An isoleucine on a helix of the target, a STAS domain-containing protein, lay surrounded by side chains of the starting binder, a 113-residue nanobody. Every structure and outcome described here was predicted by a model, and none was measured.

Target sequence: MEIIQENTKGVEIFSVKGSLDSNTSTEFETRIYAALESGQRKLILNLEDLEYISSAGIRVMLKTTKDLKRMEGTVVLCALQDYVKEVFDIAGFDGYLNIEKSLEEAMVKI

Starting nanobody: QVQLVESGGGLVQPGRSLRLSCAASGYTISDSVMAWYRQAPGKQRELVASIISEDFTNYADSVKGRFTISRDNGKNTVYLQMNSLKPEDTAVYYCNVPGRGYWGQGTQVTVSS

Structure prediction before any mutation:
Amino acid sequence: MEIIQENTKGVEIFSVKGSLDSNTSTEFETRIYAALESGQRKLILNLEDLEYISSAGIRVMLKTTKDLKRMEGTVVLCALQDYVKEVFDIAGFDGYLNIEKSLEEAMVKI
Amino acid sequence: QVQLVESGGGLVQPGRSLRLSCAASGYTISDSVMAWYRQAPGKQRELVASIISEDFTNYADSVKGRFTISRDNGKNTVYLQMNSLKPEDTAVYYCNVPGRGYWGQGTQVTVSS
């Protein structure tokens, strides 16, 4: 797993490559919450290169979404590969999150 | 080799209960979202229930309050408890690992007076 983190116009962008599973989800969560602790409240998760997600990875995303809503912030997911999108649809997560087709569209909406 | 084997289907009267099981081999279900689908004759396969964890389950509106999805990670098995069955629940029920393309063979549930 590789995470590239950048800030553009007050938006913290996490680009995740590879797999989010029980082995890798802890680092992902740590980086997200470090950004929240530093005051970031507008997050984009760019999942263009995310090839696999386990229940552990999904739980991190659910927790992040819940916590950001409580903090009056926003998280937008974008560029989901088809299989990851299918998993989110089946889990009922899509009605809970803002999902955009691309990073560009996510930047416009956030 | 991954196999999902459904069991517990049968013919029952309306208002009765059935419990379906999906035993997995060659795949550890605790790391996955697991789902039950059903397909009635002449209809598209539809999602019935999914489980991420005990705290995160999802149900079709038509089965909410009557069906419960659960799993036993020690037995590597997913369950669907189906209460207050209606004729509209008649279908072949399939176990699935979303995003992986793994499907069971299906188990027939028939609810008829």

Residues are numbered sequentially along each chain, not by an antibody scheme. That isoleucine, Ile90, touched the binder's Tyr37, Leu47, Ser50 and Pro98, and its backbone formed hydrogen bonds with the binder's Ser50 and Asn58. Each mutant was built from and compared with the best design so far, called the reference.

The first mutant changed phenylalanine 56 to isoleucine in CDR2 and proline 98 to alanine in CDR3. The phenylalanine had rested on target Leu62, the proline on target Val87 and Ile90. The pair appeared highly beneficial to predicted binding and was kept. Ile56 met target Phe93 instead, Ala98 retained the proline's partners, and binder Asp31 and Val33 gained contacts with target Ser55. Smaller side chains may have let the loops settle closer.

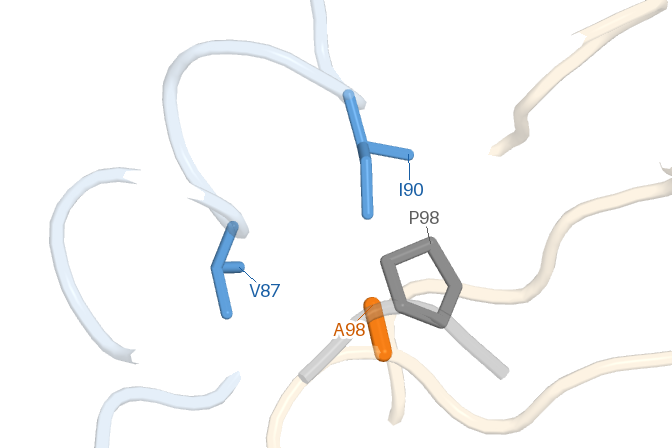
Proline 98 to alanine beside Val87 and Ile90, with the old side chain gray, the new one orange and target residues blue. These views use one predicted model apiece and draw its polar contacts as dashes; the text follows the consensus of the predictions, so the two can differ.

In CDR1, threonine 28 to aspartate was combined with serine 32 to alanine. The threonine had no lasting contact, and the serine grazed target Tyr52 and Ser55. In modelled binding this mutant outperformed the reference, and so replaced it. The contacts stayed the same and did not explain the gain.

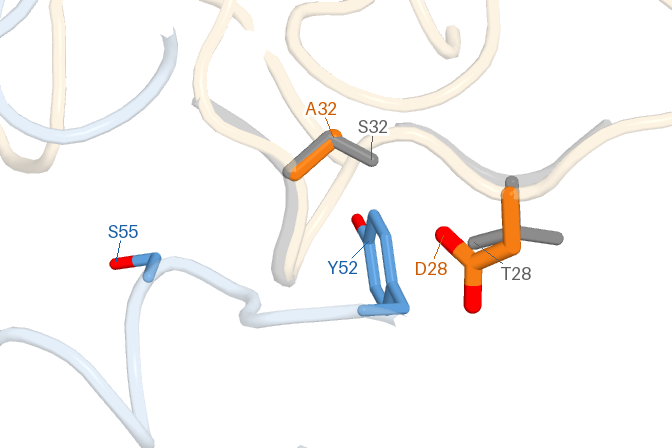
Serine 32 to alanine and threonine 28 to aspartate, with target Tyr52 and Ser55.

Next came serine 50 to leucine in CDR2 and glycine 99 to phenylalanine in CDR3. The serine had bonded to the target's Ile90 backbone, while the glycine skimmed target Tyr52, Tyr83 and Val87. Against the reference, predicted binding was far weaker, and both changes were dropped. Phe99 reached a broad hydrophobic patch including target Ile58, Val84 and Phe88, but position 50 lost its hydrogen bond, and binder Val33, Ile52 and Ile56 each lost packing. The added bulk probably shifted the binder.

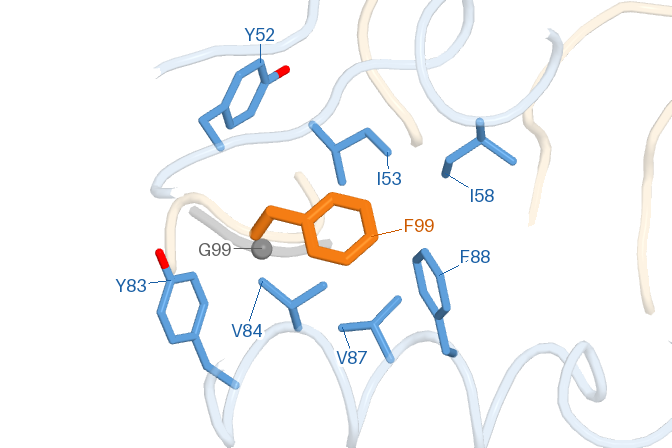
Glycine 99 to phenylalanine among target Tyr52, Ile58, Val84, Val87 and Phe88.

Alanine 35 to proline, in CDR1, accompanied glycine 99 to serine. The old residues had only brushed the target, the alanine at Ile90 and the glycine around Tyr83. This mutant was computed to engage the target less strongly than the reference did and was set aside. Pro35 rested on Ile90, and Ser99 added no contact. Either change may have disturbed the backbone conformation.

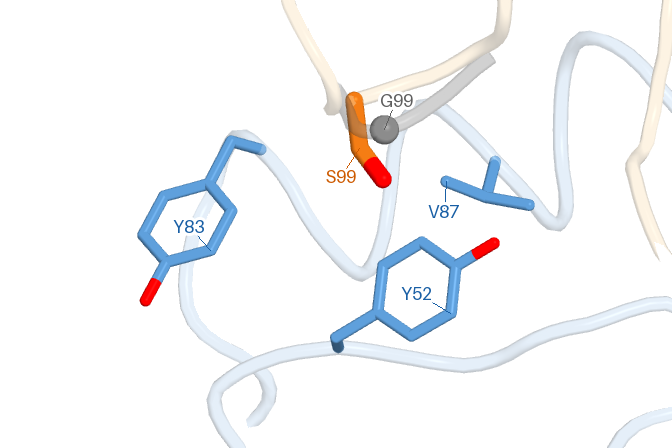
Glycine 99 to serine near target Tyr52, Tyr83 and Val87.

Aspartate 28 to threonine and, in CDR2, glutamate 54 to proline altered residues with no persistent target contact. The model suggested that binding was essentially unchanged, so the reference stood. Neither new residue engaged the target, which probably explained the tolerance.

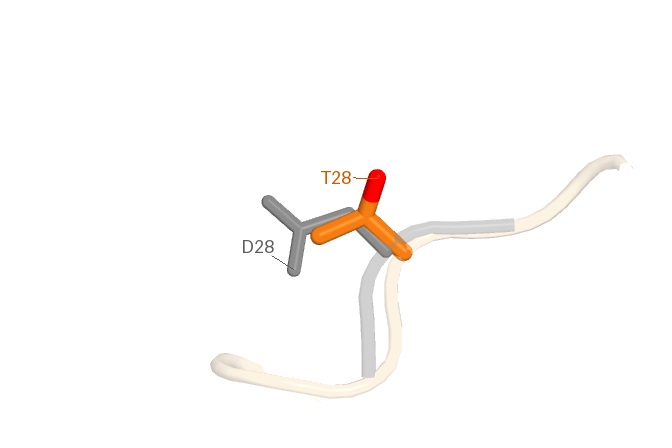
Aspartate 28 to threonine, with no target residue near enough to draw.

Within CDR2, isoleucine 52 to threonine was paired with isoleucine 56 to aspartate. Both isoleucines had touched target Phe93, and Ile52 also lay against target Ser55, Ile58 and Ala91. The changes appeared beneficial to predicted binding and were carried forward. Thr52 made only light contact and Asp56 stayed on Phe93, while the backbones of binder Ala32 and Ser53 gained hydrogen bonds to Ser55. Giving up some packing may have made room for these bonds.

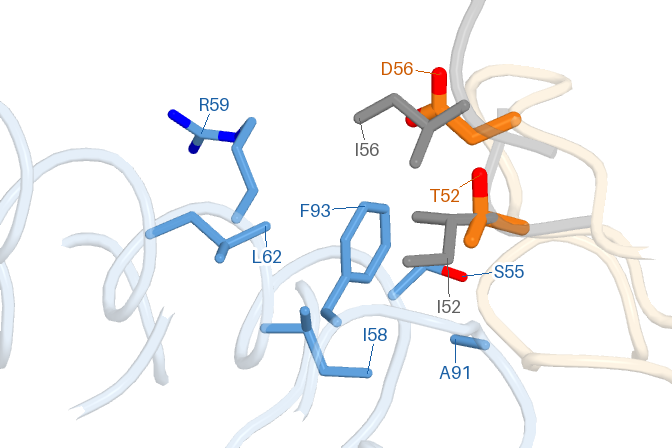
Isoleucine 52 to threonine and isoleucine 56 to aspartate, with target Ser55, Ile58, Ala91 and Phe93.

Another mutant joined alanine 32 to serine with asparagine 58 to threonine in CDR2. The alanine's backbone had bonded to target Ser55; the asparagine had bonded to the target's Ile90 backbone and touched Ala91 and Gly92. Modelled binding paralleled that of the reference, which was retained. The bond from position 32 and the asparagine's packing disappeared, but Thr58 still bonded to Ile90, and binder Val33 reached Ala91, perhaps compensating.

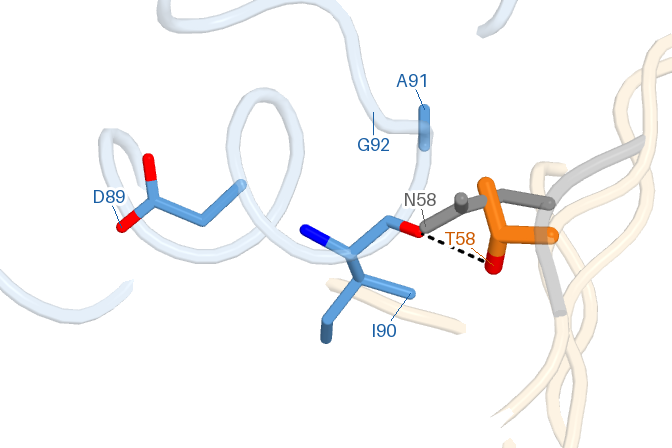
Asparagine 58 to threonine beside target Asp89, Ile90, Ala91 and Gly92.

Alanine 35 to glycine and glycine 99 to valine revisited the light contacts at target Ile90 and around target Tyr83. Relative to the reference, expected binding was far weaker, and the pair was discarded. The binder could not be placed reliably. A branched valine may have crowded CDR3, or the new glycine may have loosened the fold.

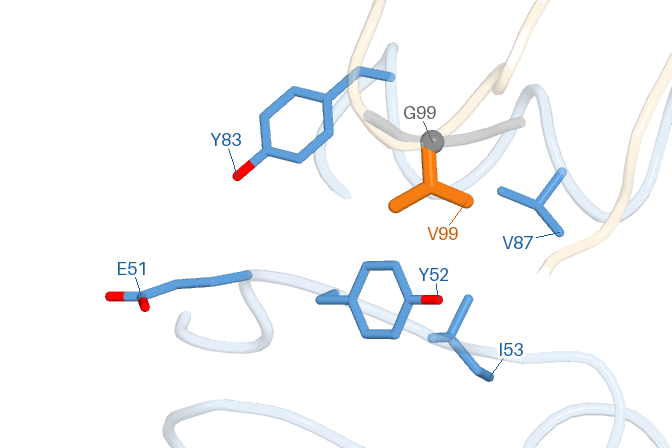
Glycine 99 to valine with target Tyr52, Tyr83 and Val87.

Tyrosine 27 to lysine, in CDR1, came with serine 50 to tyrosine. Tyr27 had grazed target Tyr52, whereas Ser50 both touched and bonded to target Ile90. The mutant was predicted to engage the target far less strongly than the reference did and was not kept. Its position was uncertain, but an aromatic ring plausibly exceeded the space the serine had occupied.

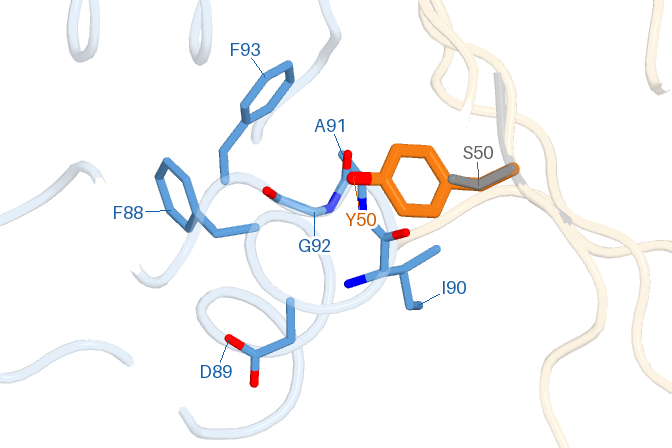
Serine 50 to tyrosine, laid onto the reference pose near target Asp89, Ile90 and Ala91.

In CDR3, alanine 98 to serine was tried with arginine 100 to lysine. The alanine had lain against target Val87 and Ile90, the arginine against target Tyr52. The prediction was that binding stayed about level, and the reference remained. Both replacements kept those partners, and binder Val33 added contact with Ile90. Similar side-chain sizes probably preserved the fit.

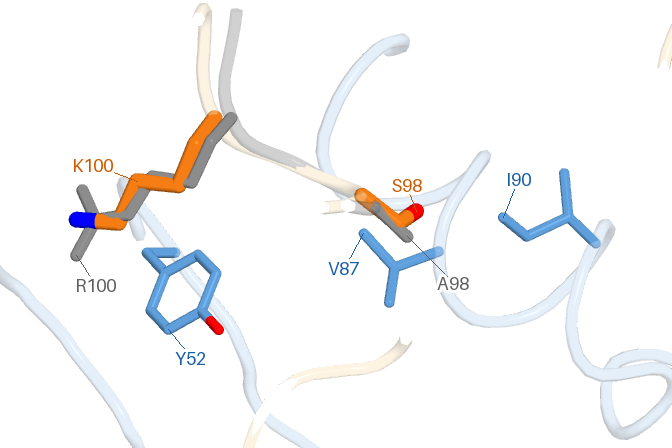
Alanine 98 to serine and arginine 100 to lysine, with target Tyr52, Val87 and Ile90.

Aspartate 31 to leucine and valine 33 to phenylalanine both fell in CDR1. The aspartate had formed hydrogen bonds with target Ser22, Ser54, Ser55 and Ala56, and the valine touched target Ser55 and Val87. The changes appeared severely detrimental to predicted binding and were dropped. No dependable arrangement emerged. Leucine's side chain cannot accept hydrogen bonds, a likely cost, though the larger ring could also have interfered.

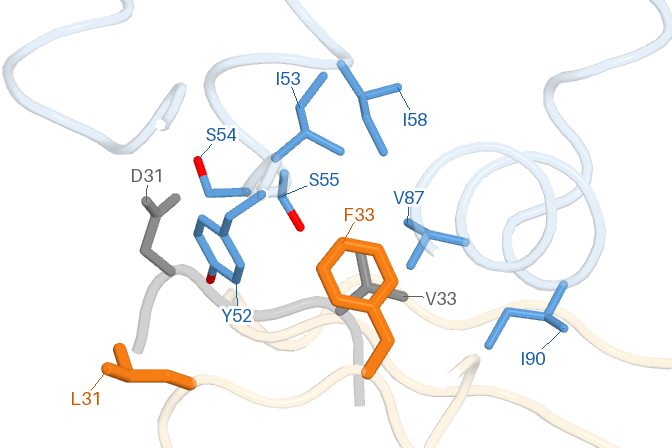
Valine 33 to phenylalanine and aspartate 31 to leucine, with target Ser54, Ser55 and Val87.

Aspartate 31 to phenylalanine was then combined with alanine 98 to threonine, involving the same polar network and the packing on target Val87 and Ile90. In computed binding the mutant fell far short of the reference, which stayed. The complex was again poorly defined. Loss of the carboxylate was a plausible cause, but the threonine's share could not be separated.

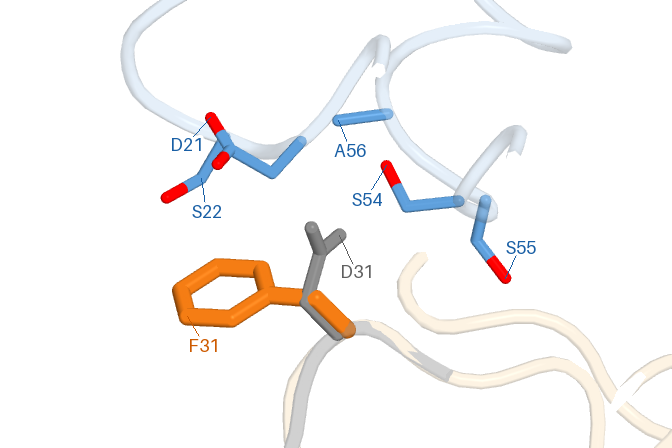
Aspartate 31 to phenylalanine beside target Ser22, Ser54, Ser55 and Ala56.

Serine 50 to lysine and glutamate 54 to asparagine replaced, respectively, a hydrogen-bond partner of target Ile90 and a residue now skimming target Ser55 and Arg59. Compared with the reference, predicted binding was much weaker, and neither change was kept. The model settled on no clear placement. A long, charged lysine probably fitted poorly against Ile90.

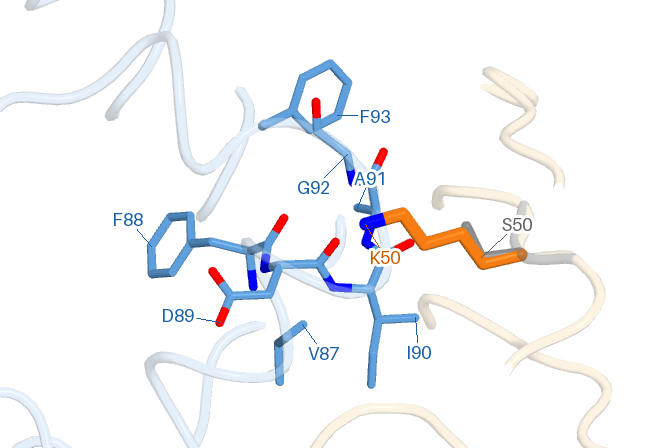
Serine 50 to lysine, superimposed on the reference pose near target Val87, Ile90 and Phe93.

Alanine 32 to serine and threonine 52 to isoleucine restored starting residues. The alanine's backbone had bonded to target Ser55, and the threonine lightly touched target Ser55, Ala91 and Phe93. The mutant was modelled as engaging the target far less strongly than the reference did and was discarded. Ser32 kept the bond and Ile52 packed more closely, yet binder Ser53 lost its bond to Ser55, and binder Asp56 and Asn58 lost packing. Since Ser32 had been tolerated earlier, the bulkier isoleucine was the likelier cause, though it was not tested alone.

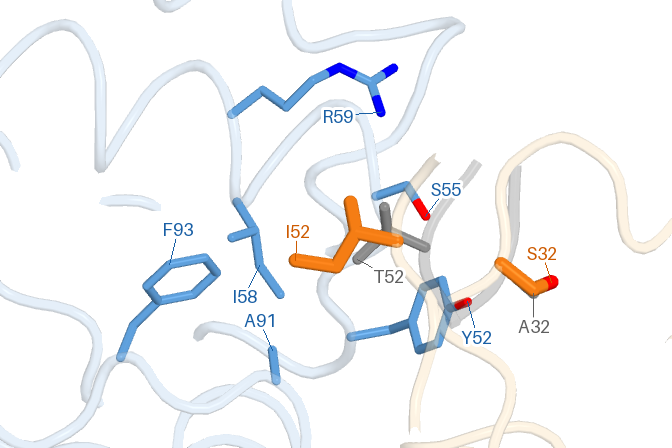
Threonine 52 to isoleucine and alanine 32 to serine, with target Ser55, Ala91 and Phe93.

Alanine 98 to proline and arginine 100 to alanine altered the CDR3 residues lying on target Val87 and Ile90 and on target Tyr52, respectively. The model suggested that this greatly weakened binding, so the reference held. Pro98 kept Ile90 but lost Val87, while Ala100 still touched Tyr52. A stiffer loop or the loss of a long, positive side chain may have been responsible.

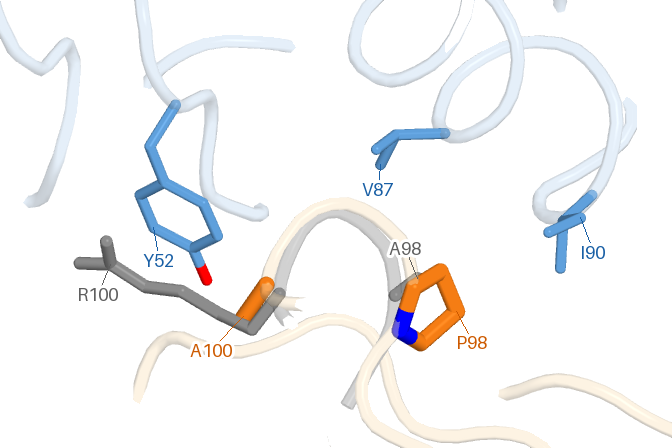
Alanine 98 to proline and arginine 100 to alanine, with target Tyr52, Val87 and Ile90.

Serine 50 to valine was paired with arginine 100 to isoleucine, at the contacts with target Ile90 and Tyr52. The pair appeared strongly detrimental to predicted binding and was rejected. No trustworthy contacts could be read. Valine lacks the serine's hydroxyl and isoleucine the arginine's charge, and either loss could have mattered.

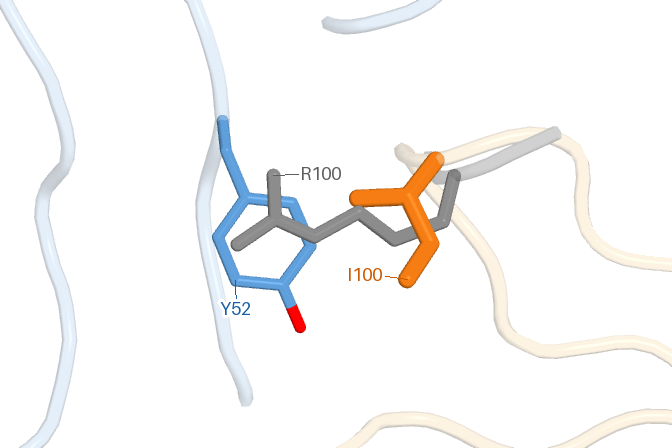
Arginine 100 to isoleucine, laid onto the reference pose beside target Tyr52.

The best design overall was the sixth mutant, predicted to bind far better than the start and modelled with a confident interface. It carried Asp28, Ala32, Thr52, Asp56 and Ala98.

Final nanobody: QVQLVESGGGLVQPGRSLRLSCAASGYDISDAVMAWYRQAPGKQRELVASITSEDDTNYADSVKGRFTISRDNGKNTVYLQMNSLKPEDTAVYYCNVAGRGYWGQGTQVTVSS

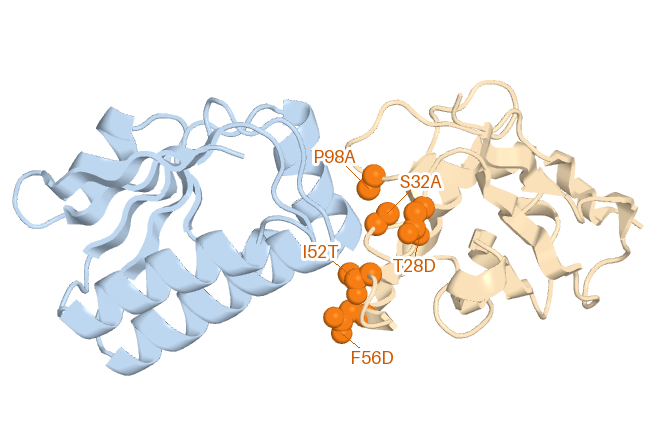
The whole final complex, with the target pale blue, the binder pale orange and side chains that differ from the start as orange spheres.

For this target, the predictions favored an aspartate at binder position 31, bonding to the target's Ser22 and Ser54, with nearby binder backbone free to reach target Ser55. Around target Ile90, they favored a small hydroxyl side chain at position 50, a hydrogen-bonding asparagine or threonine at 58, and packing from binder Leu47 and a small alanine or serine at 98. Valine at 33, threonine at 52, aspartate at 56 and a long, positive residue at 100 completed the preferred surface. Because changes came in pairs, these individual preferences remained inferences. The predictions argued against hydrophobic replacements at 31, larger residues at 50 and replacing the glycine at 99, even when the new side chain offered more packing.